# Reshaping a minibinder against an anti-sigma factor antagonist

The target is an anti-sigma factor antagonist from Geodermatophilaceae.

Target sequence: MVVEEIPSAAAPAGGDVLDVREHREGDVCTLTLSGELTEAARRPLVRALTDALLEVSTLRRVELLLGDVTFMNSAGMAVLVQLQKMATPRGVEIVLVRPRAVVARPLQLSGLWHRFTVTEEPGT

Starting minibinder, 87 residues: MLSVEEILEAHREGRGPYLAARFVQHAVEGNEDGAENVFEIYIRIDGPRRAREKLKEIRELARIKYEDEPEQRREMERIFERLLRMV

Predicted complex (target, then binder):
């Protein structure tokens, strides 16, 4: 349970921490992710999404900026699917922005790639 | 931190701030008075019937947010149950 509230003395999150930074503008919430998409990412991402759903009544889209994600496993894929399953019934689209090969390839190989809207640039 | 005046102005513009996260924060902290104050704002804005429905929707999202935090979940559920019985 201990979320790494005290970062390691070296580089951030070497294996079990995902950093999530949030920005909101209008009906879009942008989550900038850096680090690893694993089971440990579930809590911070679910919290960020539930906060956006609770706080932004006009929320239409959540953009996940994935350019700094360095690793993803099957639990990380399940987290992305969970976010989509939470957002879609509420009229909110999850968009993957700039997924690198470490994210895109597992999604392609698992047959999940086509479930997501993918872009190279954040929307405006 | 929003004043009542700011909330009413945003509501008239159709872009009212969503107070649900403030409600949930109060509920998980056991701050019943804070949670009740937010609920009363919902009642003032939308009336008691719609405020009750909003609180139920907030409850479902809060259950998801805190599914791995049993102490915080127990605190929030106690407050949800009390406030939903009031209406």
């Amino acid at each position: 349970m201990v979320v790494e509230e005290i970062p390691s003395a070296a580089a951030p999150a070497g294996g079990d921490v995902l950093d999530v930074r949030e920005h909101r503008e209008g009906d879009v919430c942008t989550l900038t992710l850096s680090g690893e998409l694993t089971e440990a990412a579930r809590r911070p991402l679910v919290r960020a999404l539930t906060d956006a759903l609770l706080e932004v009544s006009t929320l239409r889209r959540v953009e996940l900026l994935l350019g700094d994600v360095t690793f993803m496993n099957s639990a990380g894929m399940a987290v992305l699917v969970q976010l989509q399953k939470m957002a879609t019934p509420r009229g909110v689209e999850i968009v993957l922005v700039r997924p690198r090969a470490v994210v895109a390839r597992p999604l392609q190989l698992s047959g999940l790639w086509h479930r997501f809207t993918v872009t190279e640039e954040p929307g405006t | 931190m929003l004043s009542v005046e700011e909330i009413l102005e945003a509501h008239r513009e159709g872009r009212g701030p969503y107070l649900a996260a403030r409600f949930v924060q109060h509920a998980v902290e056991g701050n019943e008075d804070g949670a009740e104050n937010v609920f009363e704002i919902y009642i003032r804005i939308d009336g008691p019937r719609r405020a009750r429905e909003k609180l139920k929707e907030i409850r479902e999202l809060a259950r998801i947010k805190y599914e791995d935090e049993p102490e915080q979940r127990r605190e929030m559920e106690r407050i949800f149950e009390r406030l939903l019985r009031m209406v």

All structures and changes in binding described here are computed predictions, and none has been measured in the lab.

## Helices 4 and 2 of the binder

The first step, I58E in the binder's helix 4, is expected to reduce affinity relative to the starting design. The mutation replaces a branched hydrophobic side chain with a charged one, but neither version can be placed reliably on the target, so contacts cannot explain the loss. The starting design remains the reference, meaning the best design so far, on which each new mutation is made and against which it is judged.

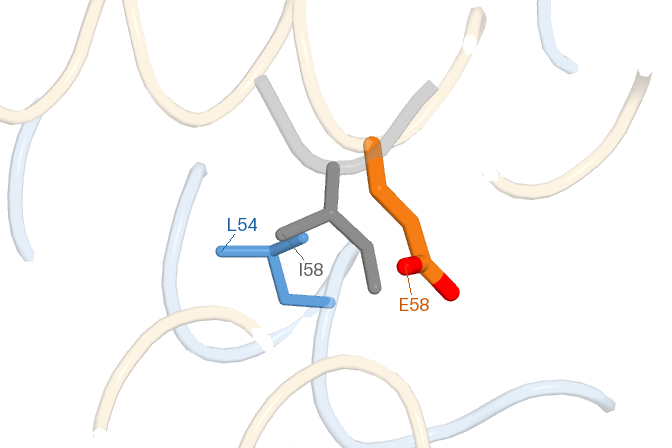
I58E is shown with target L54, with the old side chain in gray, the new one in orange and the target residue in blue. Throughout, dashed lines are the polar contacts of just the one model drawn; the discussion ignores those that don't recur across predictions.

A21Y, in helix 2, leaves predicted affinity about where it was. A methyl group gives way to a large aromatic ring, yet the binder's position on the target stays uncertain. The reference keeps A21.

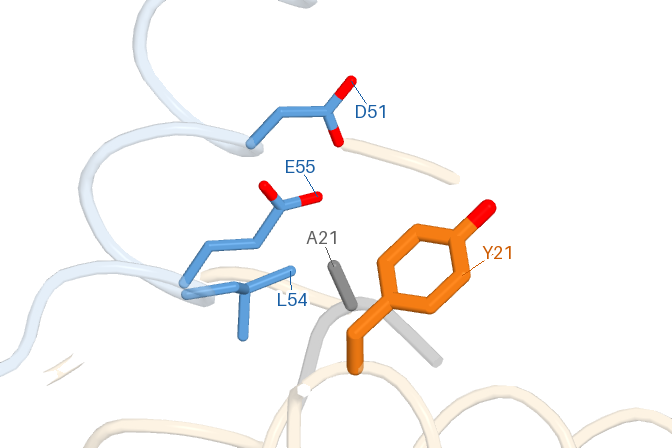
A21Y is shown with target D51, L54 and E55.

Back in helix 4, K65W is expected to hurt binding. Tryptophan removes a positive charge and puts a rigid double ring in place of a flexible chain. With no dependable model of either complex, the effects of charge and shape cannot be separated, and K65 stays.

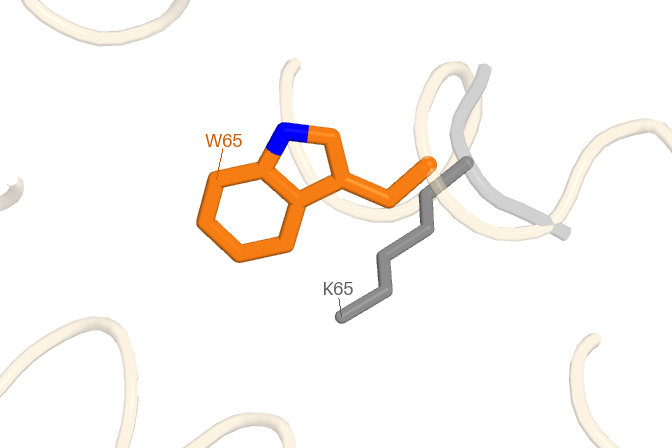
K65W is shown with the old binder laid onto the new pose and no target residue close enough to draw.

At the next position along the helix, Y66Q makes little difference to predicted affinity. Trading the aromatic ring for a smaller polar amide leaves the binding mode unresolved, and the mutation is not carried forward.

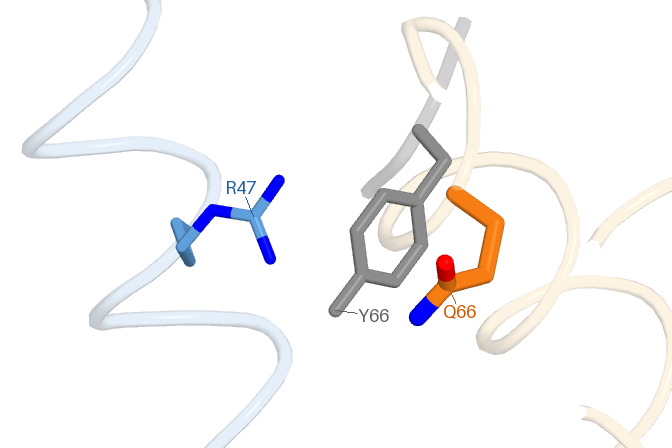
Y66Q is shown with target R47.

With L61E, also in helix 4, predicted affinity falls. A carboxylate is costly to bury where a leucine would sit comfortably, so this position may prefer a nonpolar side chain. That inference rests on chemistry alone, since neither design docks convincingly. The reference is unchanged.

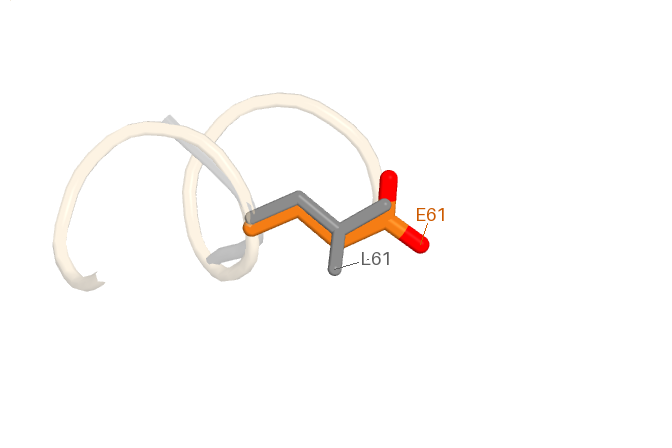
L61E is shown with the old binder laid onto the new pose and no target residue near enough to appear.

L61A is likewise expected to reduce affinity. Alanine is uncharged and suits a helix, so the two mutations together suggest that losing leucine's hydrophobic bulk is itself a cost. There are still no trustworthy contacts to check this against, and the reference keeps its leucine.

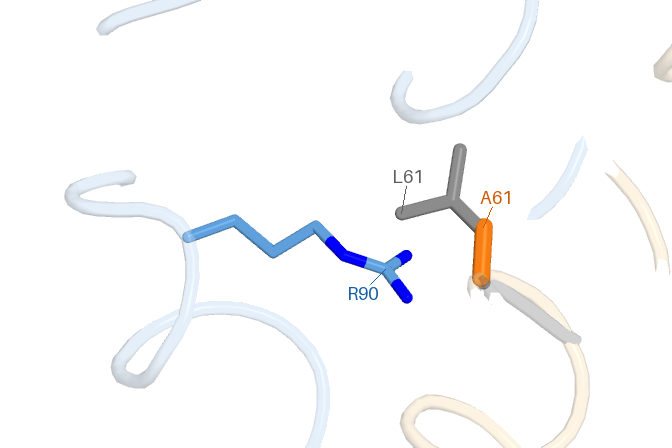
L61A is shown with target R90, the old binder laid onto the new pose.

## Helix 4 and the loop that follows it

E69D, in the loop after helix 4, is expected to enhance affinity. The design with glutamate has no settled placement, whereas the variant docks in a defined way, with binder D69 forming a salt bridge to target R43. Aspartate carries the same charge on a chain one methylene shorter, which may position the carboxylate or shape the loop more favorably in this particular sequence. The variant becomes the reference.

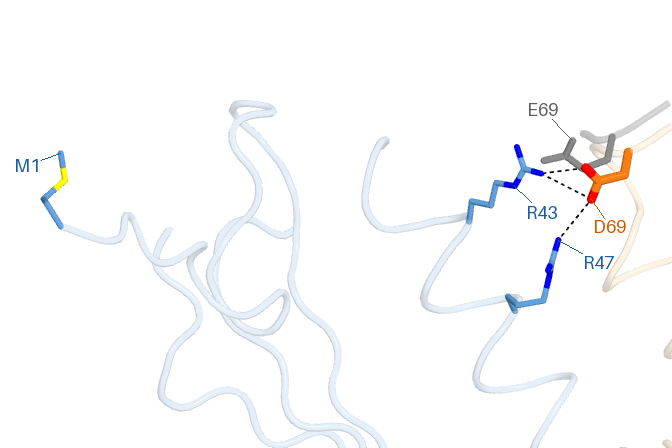
E69D is shown with target M1, R43 and R47.

Predicted affinity drops with E60I in helix 4. Binder E60 only grazes target R90, yet with isoleucine there the complex is no longer modelled with confidence. So faint a contact hardly explains the result, although the site may prefer a polar side chain to a hydrophobic, beta-branched one. E60 stays.

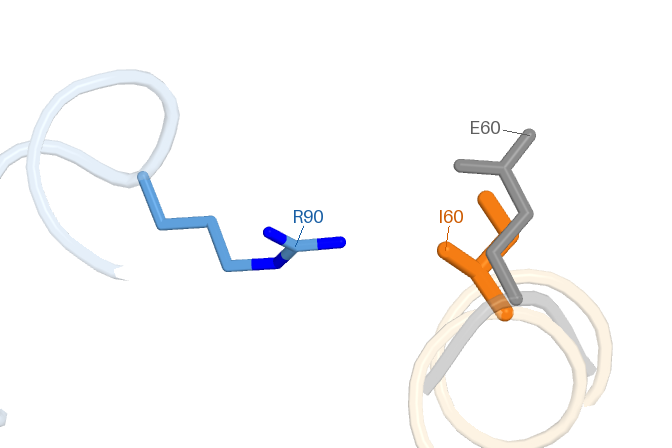
E60I is shown with target R90.

The charge reversal K65E is expected to reduce affinity. In the reference, binder K65 lies against target R47 and T50 and forms a salt bridge with target D51, while the variant has no reliable placement. A glutamate cannot pair with D51 and would probably repel it. Loss of the positive charge could also account for the earlier K65W result, and the lysine is retained.

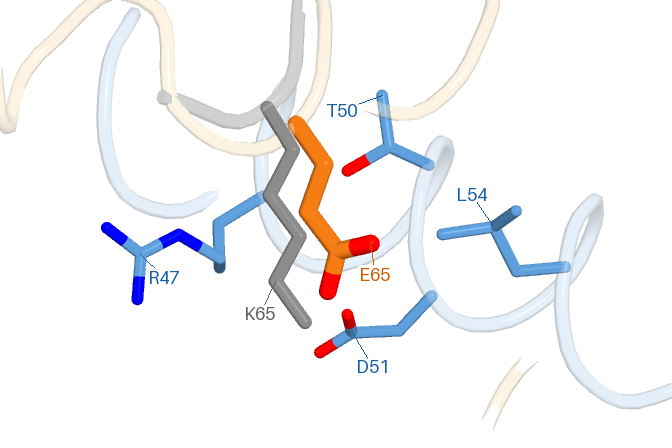
K65E is shown with target R47, T50, D51 and L54, the variant laid onto the earlier design's pose.

E60Q is expected to be roughly neutral for binding. Glutamine brushes target R90 just as glutamate does, so the negative charge seems to contribute little. Read alongside E60I, this suggests that polarity or side-chain shape matters more than charge at binder position 60. The reference keeps E60.

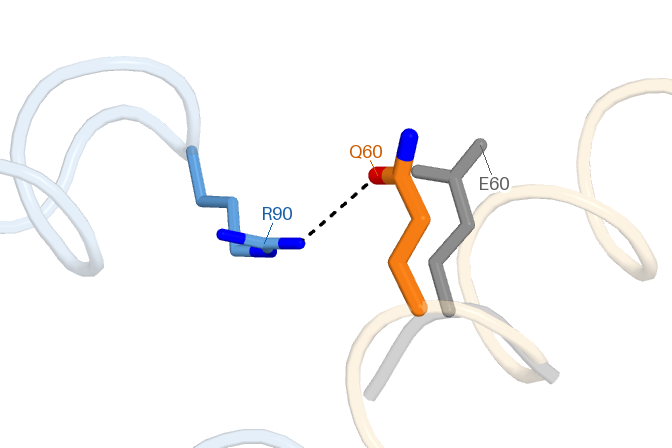
E60Q is shown with target R90.

With L61I, predicted affinity rises. Binder L61 rests against target L53, L54 and R90, and isoleucine keeps those partners while also reaching target T50. The two side chains are the same size and both hydrophobic, but isoleucine branches closer to the backbone, which probably fits this part of the target helix better. A largely nonpolar patch would also explain why glutamate and alanine fare poorly here. L61I joins E69D in the reference.

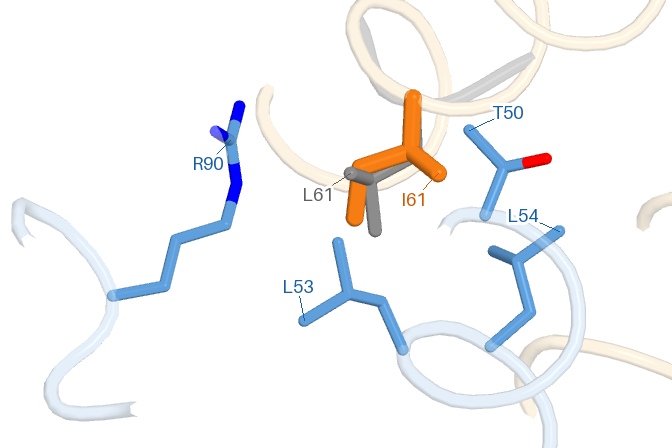
L61I is shown with target T50, L53, L54 and R90.

## The binder's N-terminal region and the patch around target D51 and E55

G14P, in a binder loop ahead of helix 2, is expected to hurt binding. G14 makes only glancing contact with target T58, and proline has no consistent partner on the target. That small difference is a thin explanation. Proline's ring may instead forbid a backbone conformation that glycine allows the loop to adopt, and the mutation is set aside.

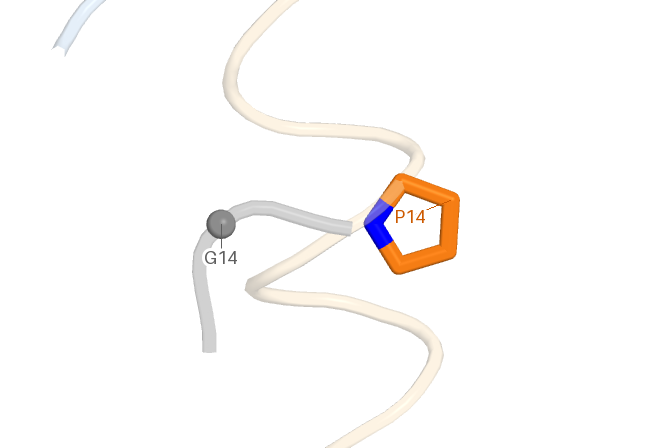
G14P is shown with the old binder laid onto the new pose and no target residue within drawing distance.

Predicted affinity falls sharply with K65G in helix 4. In the current reference, binder K65 has a backbone hydrogen bond to target R47, in addition to its packing against target R47 and T50 and its salt bridge with target D51. With glycine, the binder no longer finds a dependable position. Removing the side chain takes away both charge and packing surface, and glycine may also loosen the helix. K65 is kept.

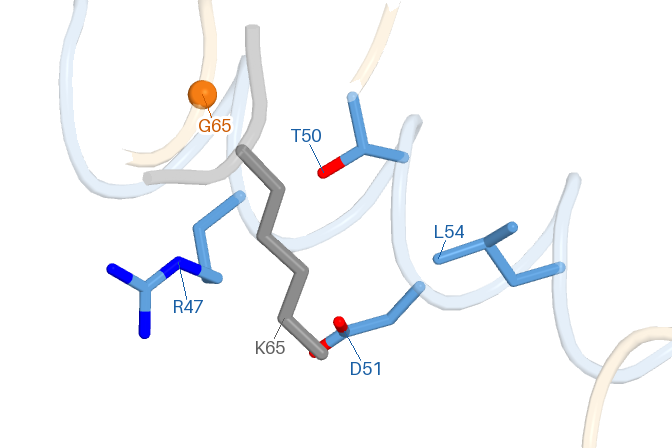
K65G is shown with target R47, T50, D51 and L54, the variant laid onto the earlier design's pose.

Predicted affinity rises sharply with Y18S, in the loop leading into helix 2. Binder Y18 scarcely reaches target E55. Serine, by contrast, settles against E55, hydrogen bonds to it through both side chain and backbone, and also hydrogen bonds to the backbone of target L54. The smaller residue probably lets the loop come close enough to use polar groups that the tyrosine ring holds at a distance.

The change has a cost nearby, as binder A21 loses its packing against target L54 and the hydrogen bond between their backbones. A mutation can rearrange its neighbors' contacts, and here the new interactions appear to outweigh the lost ones. The reference now carries Y18S, L61I and E69D.

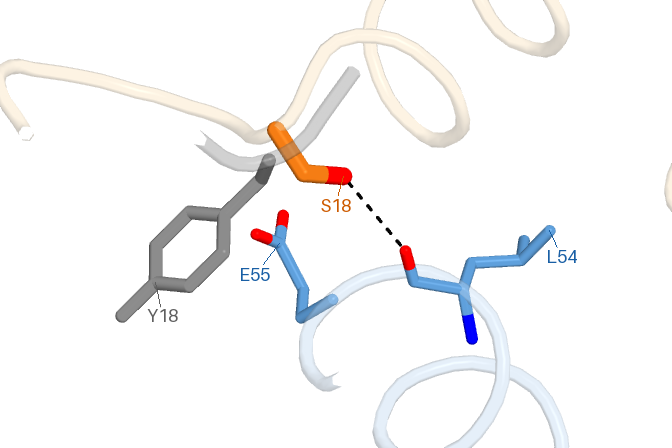
Y18S is shown with target L54 and E55.

At the binder's N-terminus, M1S has no clear effect on predicted affinity. Neither methionine nor serine stays in contact with the target, which fits a position outside the interface. The reference keeps its methionine.

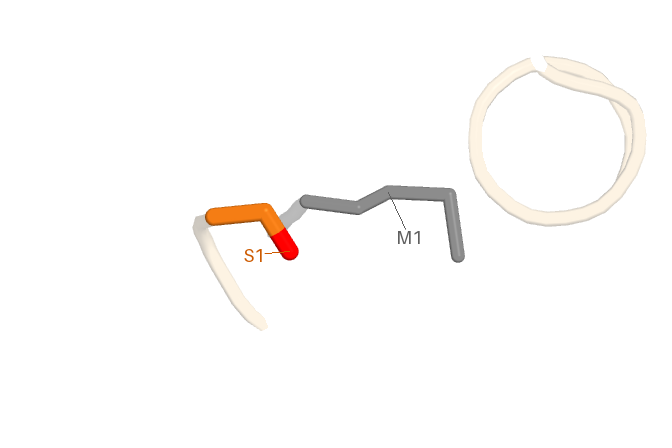
Binder mutation M1S is shown with no target residue close enough to draw.

A20K, in helix 2, is expected to reduce affinity. Both alanine and lysine sit against target L54, so the local contact survives. The losses appear elsewhere: binder S18 gives up its backbone hydrogen bond to target E55, and binder D69 its salt bridge with target R43. A long, charged side chain beside the target's leucine may shift the binder enough to disturb even distant contacts. A20 stays.

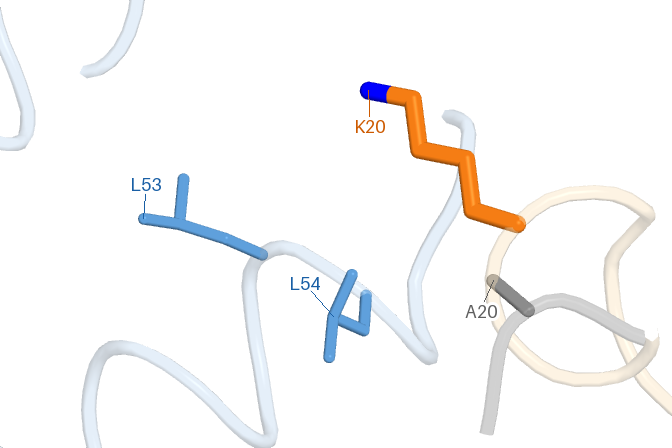
A20K is shown with target L53 and L54.

## The target helix from R43 to L54

D69E restores the starting residue in the loop after helix 4, and predicted affinity is essentially unchanged. The salt bridge from binder D69 to target R43 gives way to marginal contacts between glutamate and target R43 and R47. The contacts alone do not explain why this costs so little when the opposite mutation was expected to help. One possibility is that, with S18 and I61 in place, the binder depends less on this loop to hold its position. The reference keeps D69.

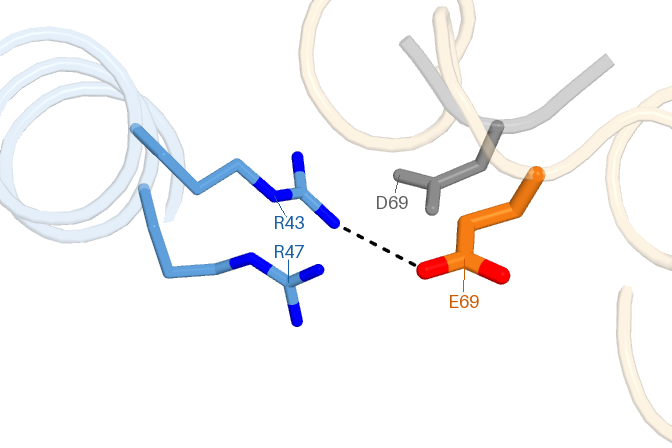
D69E is shown with target R43 and R47.

I61W, in helix 4, is expected to reduce affinity greatly. In the reference, binder I61 nestles against target T50, L53 and L54, whereas the tryptophan variant cannot be docked with any certainty. The indole ring is hydrophobic but probably too large for the space. Together with the other mutations at this position, the result points to a need for the right size and shape as well as nonpolar character. I61 is retained.

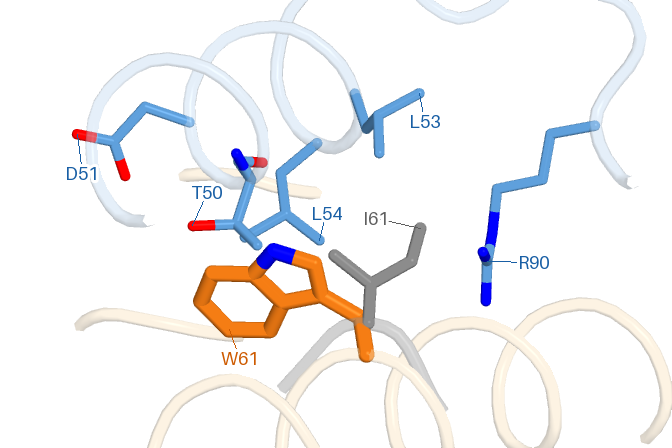
I61W is shown with target T50, D51, L53, L54 and R90, the variant laid onto the earlier design's pose.

## The interface as a whole

The best design of the series carries Y18S, L61I and E69D. Its predicted affinity is far higher than that of the starting design, and its interface is modelled with confidence.

Final sequence: MLSVEEILEAHREGRGPSLAARFVQHAVEGNEDGAENVFEIYIRIDGPRRAREKLKEIREIARIKYEDDPEQRREMERIFERLLRMV

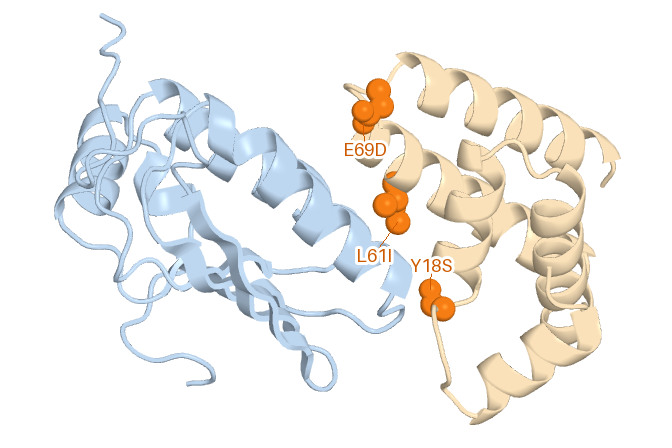
The whole final complex is shown with the target in pale blue, the binder in pale orange and the side chains that differ from the start as orange spheres.

The predictions favor a binder that covers the patch formed by target T50, L53 and L54 with small and medium nonpolar side chains. Binder position 61 fares best with isoleucine, followed by leucine. Around it, binder I64 lies against target T50 and M86, and binder A20 and V24 against target L54. The roles of I64 and V24 rest on the modelled structure alone, since neither is varied.

On either side of this patch, the predictions favor matched polar groups. Binder position 65 does best with lysine, whose chain lies along target R47 and T50 while its charge pairs with target D51. Acidic loop residues meet the target's arginines, binder D68 with R42 and binder D69 with R43, although the advantage of aspartate over glutamate at 69 depends on the rest of the design. At the other end, where binder A21 rests against target E55, serine is strongly preferred to tyrosine at binder position 18, where it hydrogen bonds to target L54 and E55.

The binder changes expected to hurt are an acidic, very small or very bulky residue at 61, replacement of the lysine at 65, and a long, charged side chain at 20. Proline at 14, glutamate at 58 and isoleucine at 60 are also disfavored, for reasons the contacts leave open. Overall, the predictions favor closely fitted aliphatic packing around target L54, complementary charges along the same helix, and a small hydrogen-bonding residue beside target E55.